The target is an XRE-family HTH domain DNA-binding transcriptional regulator from Bacillus.

Target sequence: MGKKRHNLIKARKRKNFTQEQLGALINKQKTVISNWETGYATPALDDAMQIAQILEEDIYNLFSGVEVQENQT

Starting antibody Fv, numbered sequentially along each chain: VH: QVQLVQSGAEVKKPGSSVKVSCKASGGTFSNYMLSWVRQAPGQGLEYLGWIIALVNKAKYNEKFKGRVTITADKSTSTAYMELSSLRSEDTAVYYCARLTTSLGKEDERVSYWGQGTMVTVSS VL: DVVMTQSPLSLPVTLGQPASISCRSSQSLDDTDGETYLYWFQQRPGQSPRRLIYKVSNRSSGVPDRFSGSGSGTDFTLKISRVEAEDVGVYYCMQANDFPYTFGQGTKLEIK

Folding the sequences together gives this model.
Amino acid sequence: MGKKRHNLIKARKRKNFTQEQLGALINKQKTVISNWETGYATPALDDAMQIAQILEEDIYNLFSGVEVQENQT
Amino acid sequence: QVQLVQSGAEVKKPGSSVKVSCKASGGTFSNYMLSWVRQAPGQGLEYLGWIIALVNKAKYNEKFKGRVTITADKSTSTAYMELSSLRSEDTAVYYCARLTTSLGKEDERVSYWGQGTMVTVSS
Amino acid sequence: DVVMTQSPLSLPVTLGQPASISCRSSQSLDDTDGETYLYWFQQRPGQSPRRLIYKVSNRSSGVPDRFSGSGSGTDFTLKISRVEAEDVGVYYCMQANDFPYTFGQGTKLEIK
């Protein structure tokens, strides 16, 4: 298991997307979103840009690995 | 207050198509996932697919193998479900509904169903 | 597809008594994001369905507190603490963890 992308998870949940729904919006399976969120995989740039657009968040905030250590949830 | 009002009942011949409309009033149409569900007479519920109007994306139950098309018109706050190559087993009441999680900041505790549209396929 | 199995399929209940409906999924509905997308719907005779419970245990707006949901993994339960005449109808569980979303076959609640 890689390093969790907490900011990605937060941004998705703020928009009330399930992993399956977010994946469908960019033609990806639920497991692909799950793997990006758990850090098992890293999206290609085009996919990361689409996700940032959909979630209305800064791409570096979502995927940089500069995760804030304030909470573990 | 959100209301979902569907188009009226239809009688269709096998092999033809039907297009059911679902007009949303109240609330923001593009802020939620709209679902389509059907119920054959005396039977349970079957999920057809969903659309998110904000990004004009839909997802379909593969059981229908490209026979179903779901679209939305944001300017009229209306979603459409079209089912082609109709068969007798497609006879059912078709519902549009806000069943699950709302997109964005809308209250998740609220859900709505349309009144249903009876589609009868007879030879 | 995830198969949702309800029991019982027919549930005659005396007014004022409790009722319990079981829903079992063919695979775990536990998700990596900590959410379980398990829903309960009620369909009164001649009416459209309405949502009672979302995400296992949360009551929808306007749903009386005599309705409660519980469960995890593959086993879920809808309870009515005291059945009233207006509770007659068919109850469906639904999962939205994996597409296509699927419903149980329904439980018909009747007053005996």
């Amino acid at each position: 298991m890689g390093k969790k992308r907490h900011n990605l998870i937060k941004a998705r949940k703020r928009k009330n997307f399930t992993q399956e729904q977010l994946g469908a919006l960019i033609n990806k399976q639920k497991t692909v979103i799950s793997n990006w969120e758990t850090g098992y995989a890293t999206p290609a740039l085009d996919d990361a840009m689409q996700i940032a657009q959909i979630l209305e968040e800064d791409i570096y905030n979502l995927f940089s690995g500069v995760e804030v250590q304030e909470n573990q949830t | 207050q959100v209301q979902l009002v569907q188009s009226g009942a239809e009688v269709k011949k096998p092999g033809s198509s039907v297009k059911v409309s679902c007009k949303a009033s109240g609330g923001t149409f593009s802020n939620y996932m709209l679902s389509w569900v059907r119920q054959a007479p005396g039977q349970g519920l079957e999920y057809l697919g969903w659309i998110i109007a904000l990004v004009n994306k839909a997802k379909y139950n593969e059981k229908f193998k490209g026979r179903v098309t779901i679209t939305a018109d944001k300017s009229t706050s209306t979603a459409y479900m079209e089912l082609s190559s109709l068969r007798s087993e497609d006879t059912a009441v078709y519902y549009c509904a806000r069943l699950t999680t709302s997109l964005g900041k809308e209250d998740e505790r609220v859900s709505y169903w349309g009144q249903g549209t009876m589609v009868t396929v007879s030879s | 597809d995830v198969v949702m199995t309800q029991s019982p399929l027919s549930l005659p209940v005396t007014l004022g008594q409790p009722a319990s409906i079981s829903c079992r999924s063919s695979q775990s509905l536990d998700d990596t994001d900590g959410e379980t997308y398990l829903y309960w719907f009620q369909q009164r005779p001649g009416q459209s369905p309405r949502r009672l419970i979302y995400k296992v245990s949360n009551r929808s707006s306007g749903v009386p507190d005599r309705f409660s949901g519980s469960g995890s993994g593959t086993d879920f339960t809808l309870k009515i603490s005291r059945v009233e005449a207006e509770d007659v109808g068919v109850y469906y569980c639904m999962q939205a963890n994996d597409f296509p979303y699927t419903f149980g076959q329904g439980t018909k609640l009747e007053i005996k």

All structures and binding effects here are computed predictions, not measurements.

## Candidate 1

Q: Can heavy-chain G104R with light-chain Y37R be regarded as beneficial for engaging the target?

A: No, the pair is predicted to be detrimental. Heavy-chain G104 hydrogen-bonds backbone to backbone with target K15, and light-chain Y37 rests against target T18. The variant cannot be placed reliably, so neither arginine can be singled out.

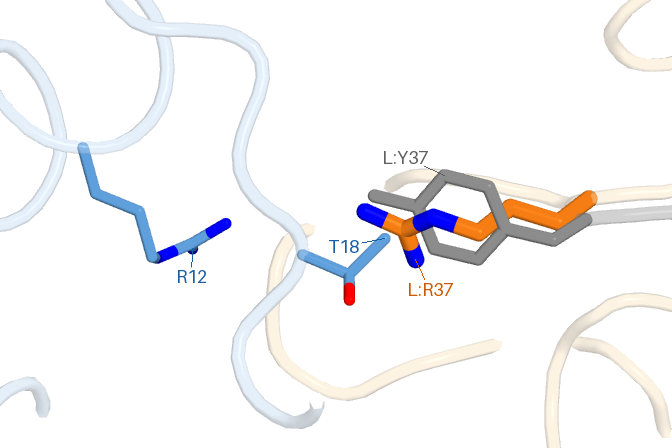
Light-chain Y37R near target R12 and T18, with the old side chain gray, the new one orange and target residues blue. Here and below, any dashes link polar atoms that lie close in one sampled model; only those that persist from model to model count as bonds in the text.

## Candidate 2

Q: Is light-chain D98E expected to increase affinity?

A: No; no change is expected. Either acid in CDR-L3 forms a salt bridge with target K30, suggesting that charge matters more than length. Aspartate stays.

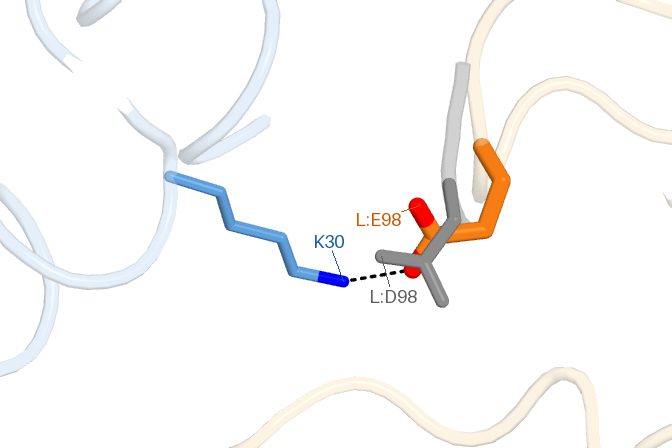
Light-chain D98E beside target K30.

## Candidate 3

Q: Light-chain D33E with E35M: keep or toss?

A: Toss; predicted binding worsens. In CDR-L1, D33 salt-bridges target R12 and makes a backbone hydrogen bond to target K13, which light-chain E35 grazes. The variant's placement is too uncertain to explain the loss.

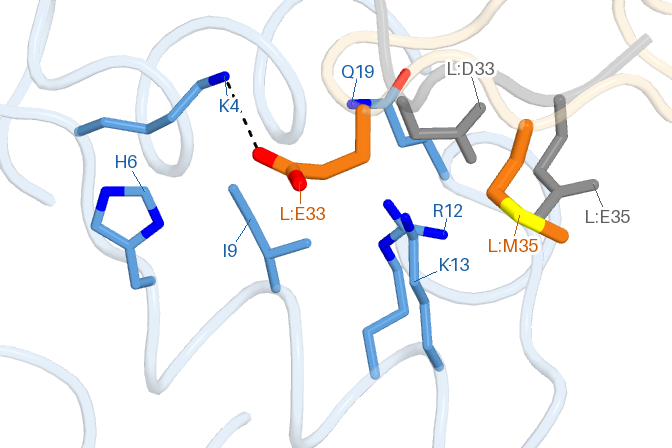
Light-chain D33E and E35M near target K4, R12 and K13.

## Candidate 4

Q: Can heavy-chain I52M be considered beneficial?

A: Yes, a benefit is predicted, and it becomes the running best. This CDR-H2 isoleucine hardly reaches target F17 and L25, whereas methionine settles against both and against target Q21. Its longer, flexible chain probably fits this largely hydrophobic patch better.

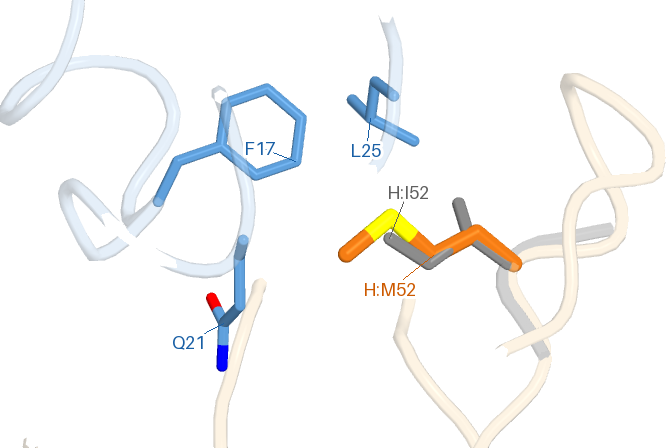
Heavy-chain I52M with target F17, Q21 and L25.

## Candidate 5

Q: Should heavy-chain L103I with light-chain Y101L raise affinity?

A: No; a large decrease is expected. Heavy-chain L103 lies against target F17, and light-chain Y101 hydrogen-bonds to target E20 and Q21. Leucine lacks tyrosine's hydroxyl, a plausible cost, but with two replacements and no dependable structure the cause stays open.

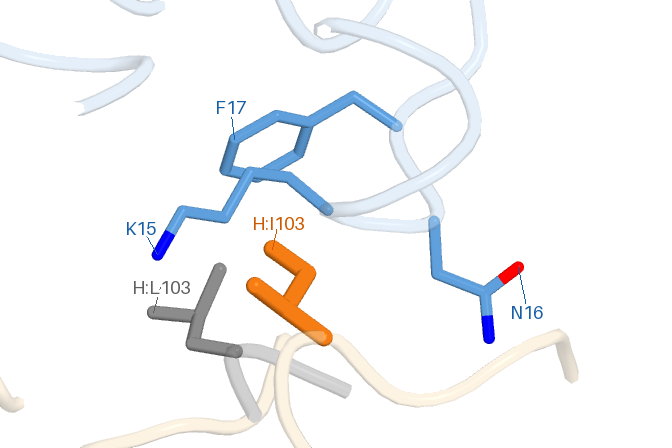
Heavy-chain L103I, laid onto the earlier design's pose, near target K15, N16 and F17.

## Candidate 6

Q: Heavy-chain T101I: keep or toss, binding-wise?

A: Either; modelled binding is about the same, so threonine stays. It skims target N16 from CDR-H3, and isoleucine adds only glancing contact with target T18 and Q21, apparently too little to matter.

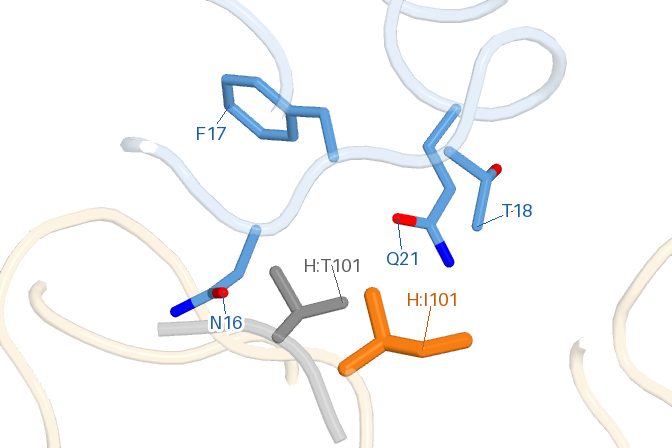
Heavy-chain T101I near target N16, T18 and Q21.

## Candidate 7

Q: Do light-chain E35L and Y37K help engage the target?

A: No, they are predicted to be highly detrimental. In the running best, light-chain E35 salt-bridges target K13 and light-chain Y37 leans on target T18. Removing an acid and adding a base near target lysine and arginine residues may be unfavorable, though no trustworthy structure confirms this.

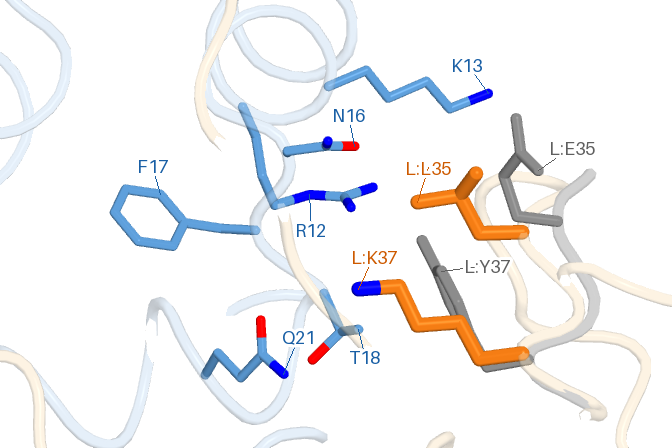
Light-chain Y37K and E35L, laid onto the earlier design's pose, near target R12, K13 and T18.

## Candidate 8

Q: Is heavy-chain V55Y expected to increase affinity?

A: Yes, a large increase is expected, making this the running best. Valine in CDR-H2 only brushes target L25, while tyrosine presses against target F17, L25 and I54. The ring likely buries hydrophobic surface beyond valine's reach, extending the patch that heavy-chain M52 covers.

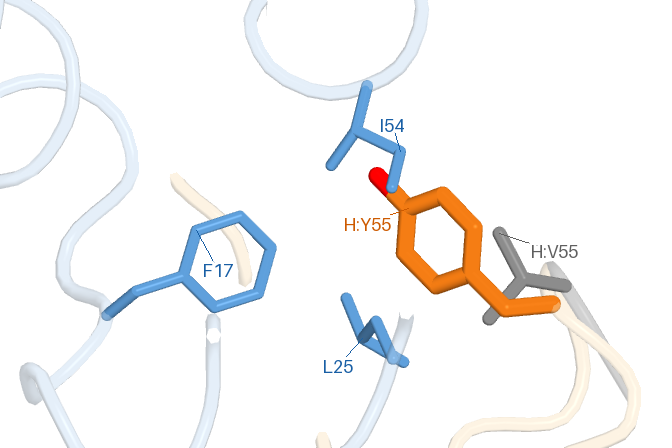
Heavy-chain V55Y with target F17, L25 and I54.

## Candidate 9

Q: Light-chain D33E alone: keep or toss?

A: Either; computed binding hardly moves, and aspartate stays. Glutamate trades the salt bridge with target R12 for one with target K4, while light-chain D31 switches from target K30 to R12. This tolerance hints that light-chain E35M contributed to the loss in candidate 3, although the background differs.

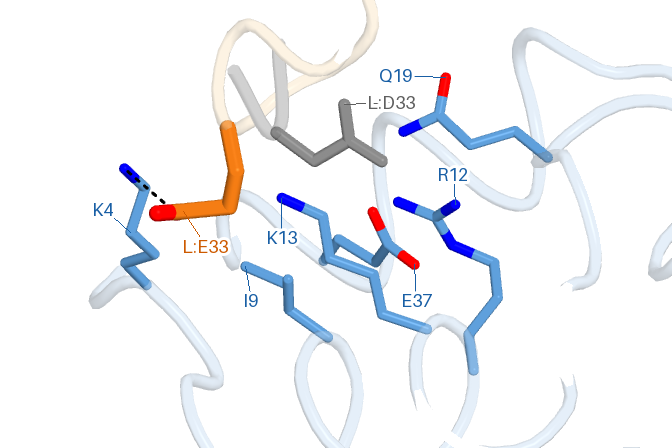
Light-chain D33E among target K4, I9, R12 and K13.

## Candidate 10

Q: Can heavy-chain Y55V with K57A be regarded as beneficial?

A: No, the pair is predicted to be strongly detrimental. Valine keeps contact with target L25 but loses F17 and I54, and alanine gives up lysine's hydrogen bond to target N27. Undoing candidate 8 probably explains much of the drop; the alanine's share is unknown.

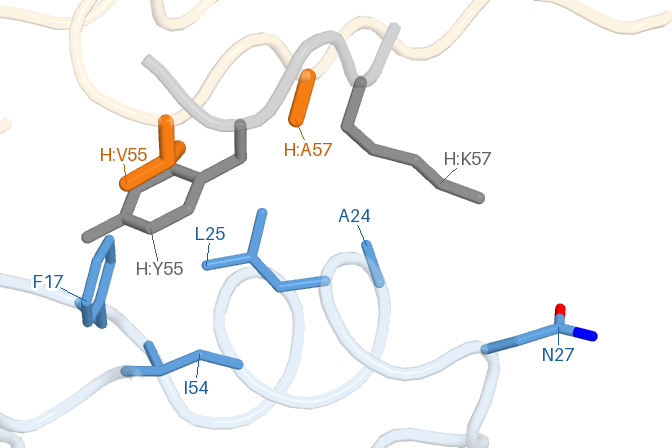
Heavy-chain Y55V and K57A with target F17, L25, N27 and I54.

## Candidate 11

Q: Are light-chain N97Y and D98Q expected to strengthen binding?

A: No; a decrease is expected. Tyrosine, like asparagine, hydrogen-bonds to target K30, but neutral glutamine forfeits the salt bridge to that lysine. Light-chain T32 also loses its bond to target S34. The missing charge is a plausible cause, though it is not isolated.

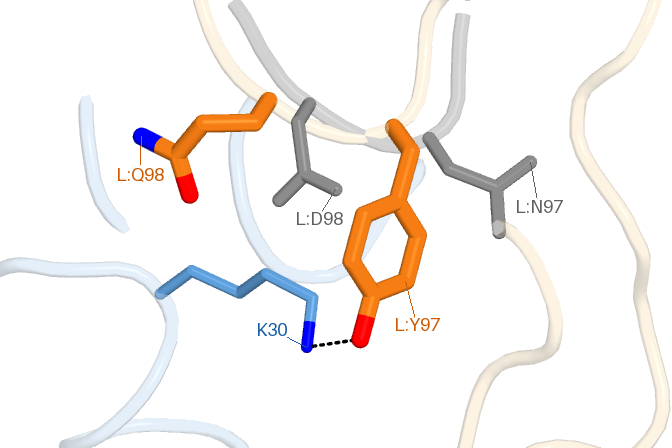
Light-chain N97Y and D98Q beside target K30.

## Candidate 12

Q: Heavy-chain K105P with light-chain T32S: keep or toss?

A: Either; predicted binding is similar, and neither is adopted. Serine preserves threonine's hydroxyl and its hydrogen bonds to target Q19 and S34. Proline loses only the lysine's faint contact with target K15 and E56.

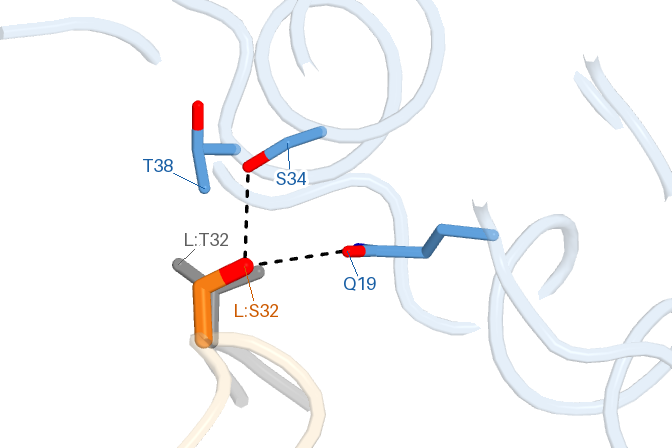
Light-chain T32S with target Q19, S34 and T38.

## Candidate 13

Q: Does heavy-chain K59N benefit target engagement?

A: No, it is predicted to be inconsequential, so lysine stays. The salt bridge from CDR-H2 to target E20 becomes a hydrogen bond, suggesting that a neutral polar partner suffices here.

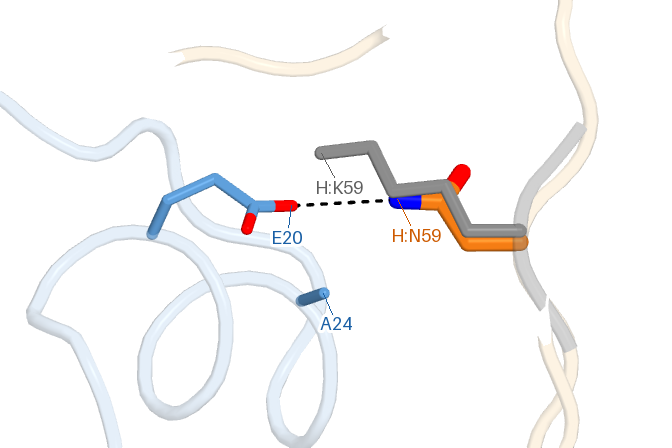
Heavy-chain K59N near target E20 and A24.

## Candidate 14

Q: Should heavy-chain K105E with light-chain D33E increase affinity?

A: No; no change is expected, and the running best stands. Heavy-chain E105 finds no lasting partner. Light-chain E33 again pairs with target K4 while light-chain D31 takes over target R12, and its closeness to the acidic target E37 brings no evident net penalty.

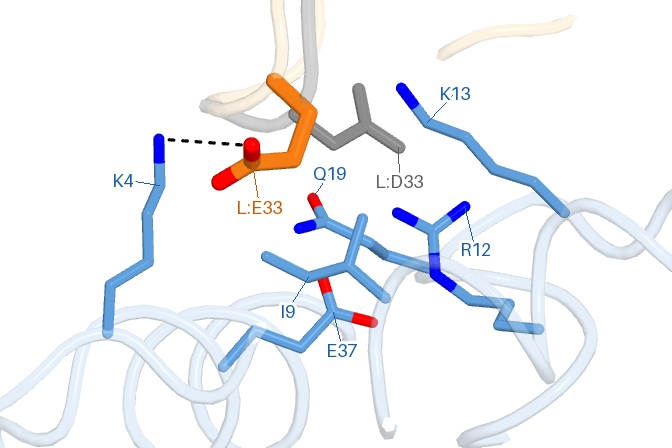
Light-chain D33E near target K4, R12 and E37.

## Candidate 15

Q: Heavy-chain T100M with L103Y: keep or toss?

A: Keep; modelled binding improves, and both CDR-H3 replacements enter the running best. Tyrosine retains leucine's packing against target F17 and adds a backbone-to-backbone hydrogen bond with target K15. Methionine, like threonine, merely grazes target Q21. The new bond may help, but the credit cannot be divided.

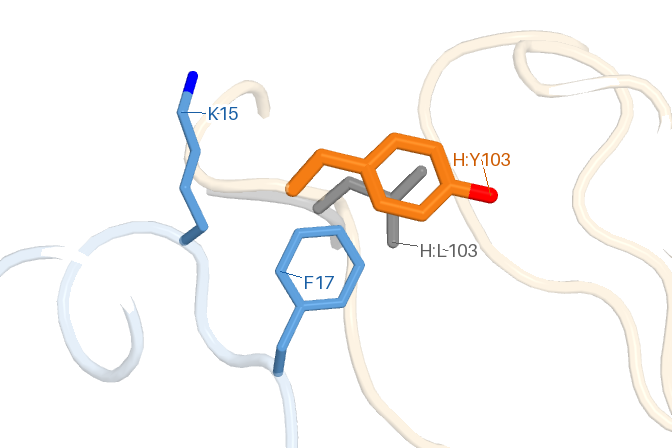
Heavy-chain L103Y with target K15 and F17.

## Candidate 16

Q: Can heavy-chain Y103Q with light-chain D30L be considered beneficial?

A: Yes, the pair is predicted to help and gives the new running best. Glutamine keeps the contacts with target K15 and F17, so a ring seems unnecessary. Light-chain position 30 has no stable target contact before or after. Elsewhere, heavy-chain S102 gains packing against target F17 and light-chain E35 a salt bridge with target K13, so the benefit may be indirect.

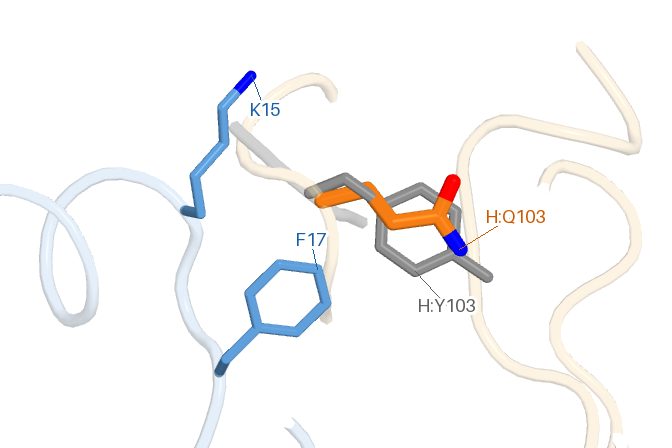
Heavy-chain Y103Q with target K15 and F17.

## Candidate 17

Q: Is heavy-chain R109D expected to raise affinity?

A: No; no change is expected, and arginine stays. Neither residue at this CDR-H3 position holds on to the target, which probably explains why reversing the charge is tolerated.

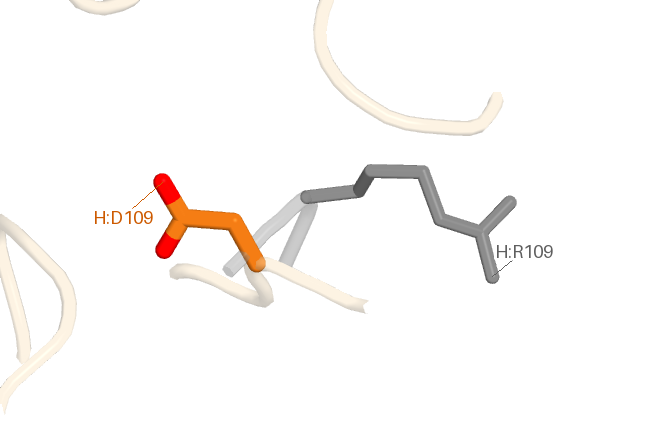
Heavy-chain R109D, with no target residue close enough to draw.

## Candidate 18

Q: Heavy-chain G104F: keep or toss, binding-wise?

A: Either; computed binding is essentially unaffected, and glycine stays. Phenylalanine exchanges glycine's backbone hydrogen bond with target K15 for packing against the same residue, seemingly an even trade.

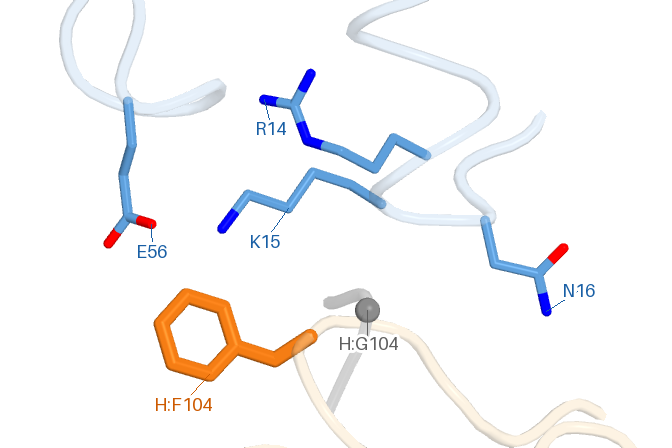
Heavy-chain G104F near target R14, K15 and N16.

## The overall best

Candidate 16 is the overall best, predicted to bind far better than the start. It carries heavy-chain I52M, V55Y, T100M and L103Q, plus light-chain D30L.

Its sequence: VH: QVQLVQSGAEVKKPGSSVKVSCKASGGTFSNYMLSWVRQAPGQGLEYLGWIMALYNKAKYNEKFKGRVTITADKSTSTAYMELSSLRSEDTAVYYCARLMTSQGKEDERVSYWGQGTMVTVSS VL: DVVMTQSPLSLPVTLGQPASISCRSSQSLLDTDGETYLYWFQQRPGQSPRRLIYKVSNRSSGVPDRFSGSGSGTDFTLKISRVEAEDVGVYYCMQANDFPYTFGQGTKLEIK

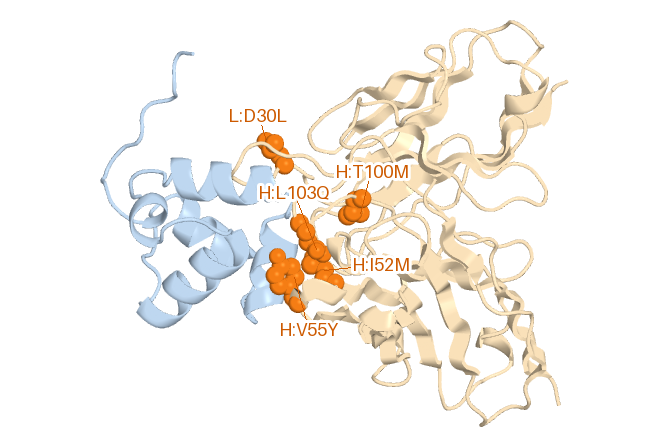
The whole final complex, with the target pale blue, the binder pale orange and side chains that differ from the start as orange spheres.

## What this target wants

The predictions most clearly favor large side chains covering the hydrophobic target patch of F17, L25 and I54: methionine at heavy-chain 52 and especially tyrosine at heavy-chain 55. Nearby, they favor a CDR-H3 that lies against target F17 and bonds to the backbone of target K15. Glutamine or tyrosine at heavy-chain 103 does both, though neither is tested alone.

The light chain supplies much of the polar interface. The favored designs hold acids at light-chain 31, 33, 35 and 98, facing target R12, K13 and K30. They also keep a small hydroxyl side chain at light-chain 32 and tyrosines at light-chain 37 and 101. Opposite target E20, heavy-chain 59 accepts lysine or asparagine.

The predictions argue against shrinking heavy-chain Y55. On the weaker evidence of paired replacements, they also discourage neutralizing light-chain E35 or D98, putting a positive charge at light-chain 37, or giving up the hydrogen bonds of light-chain Y101.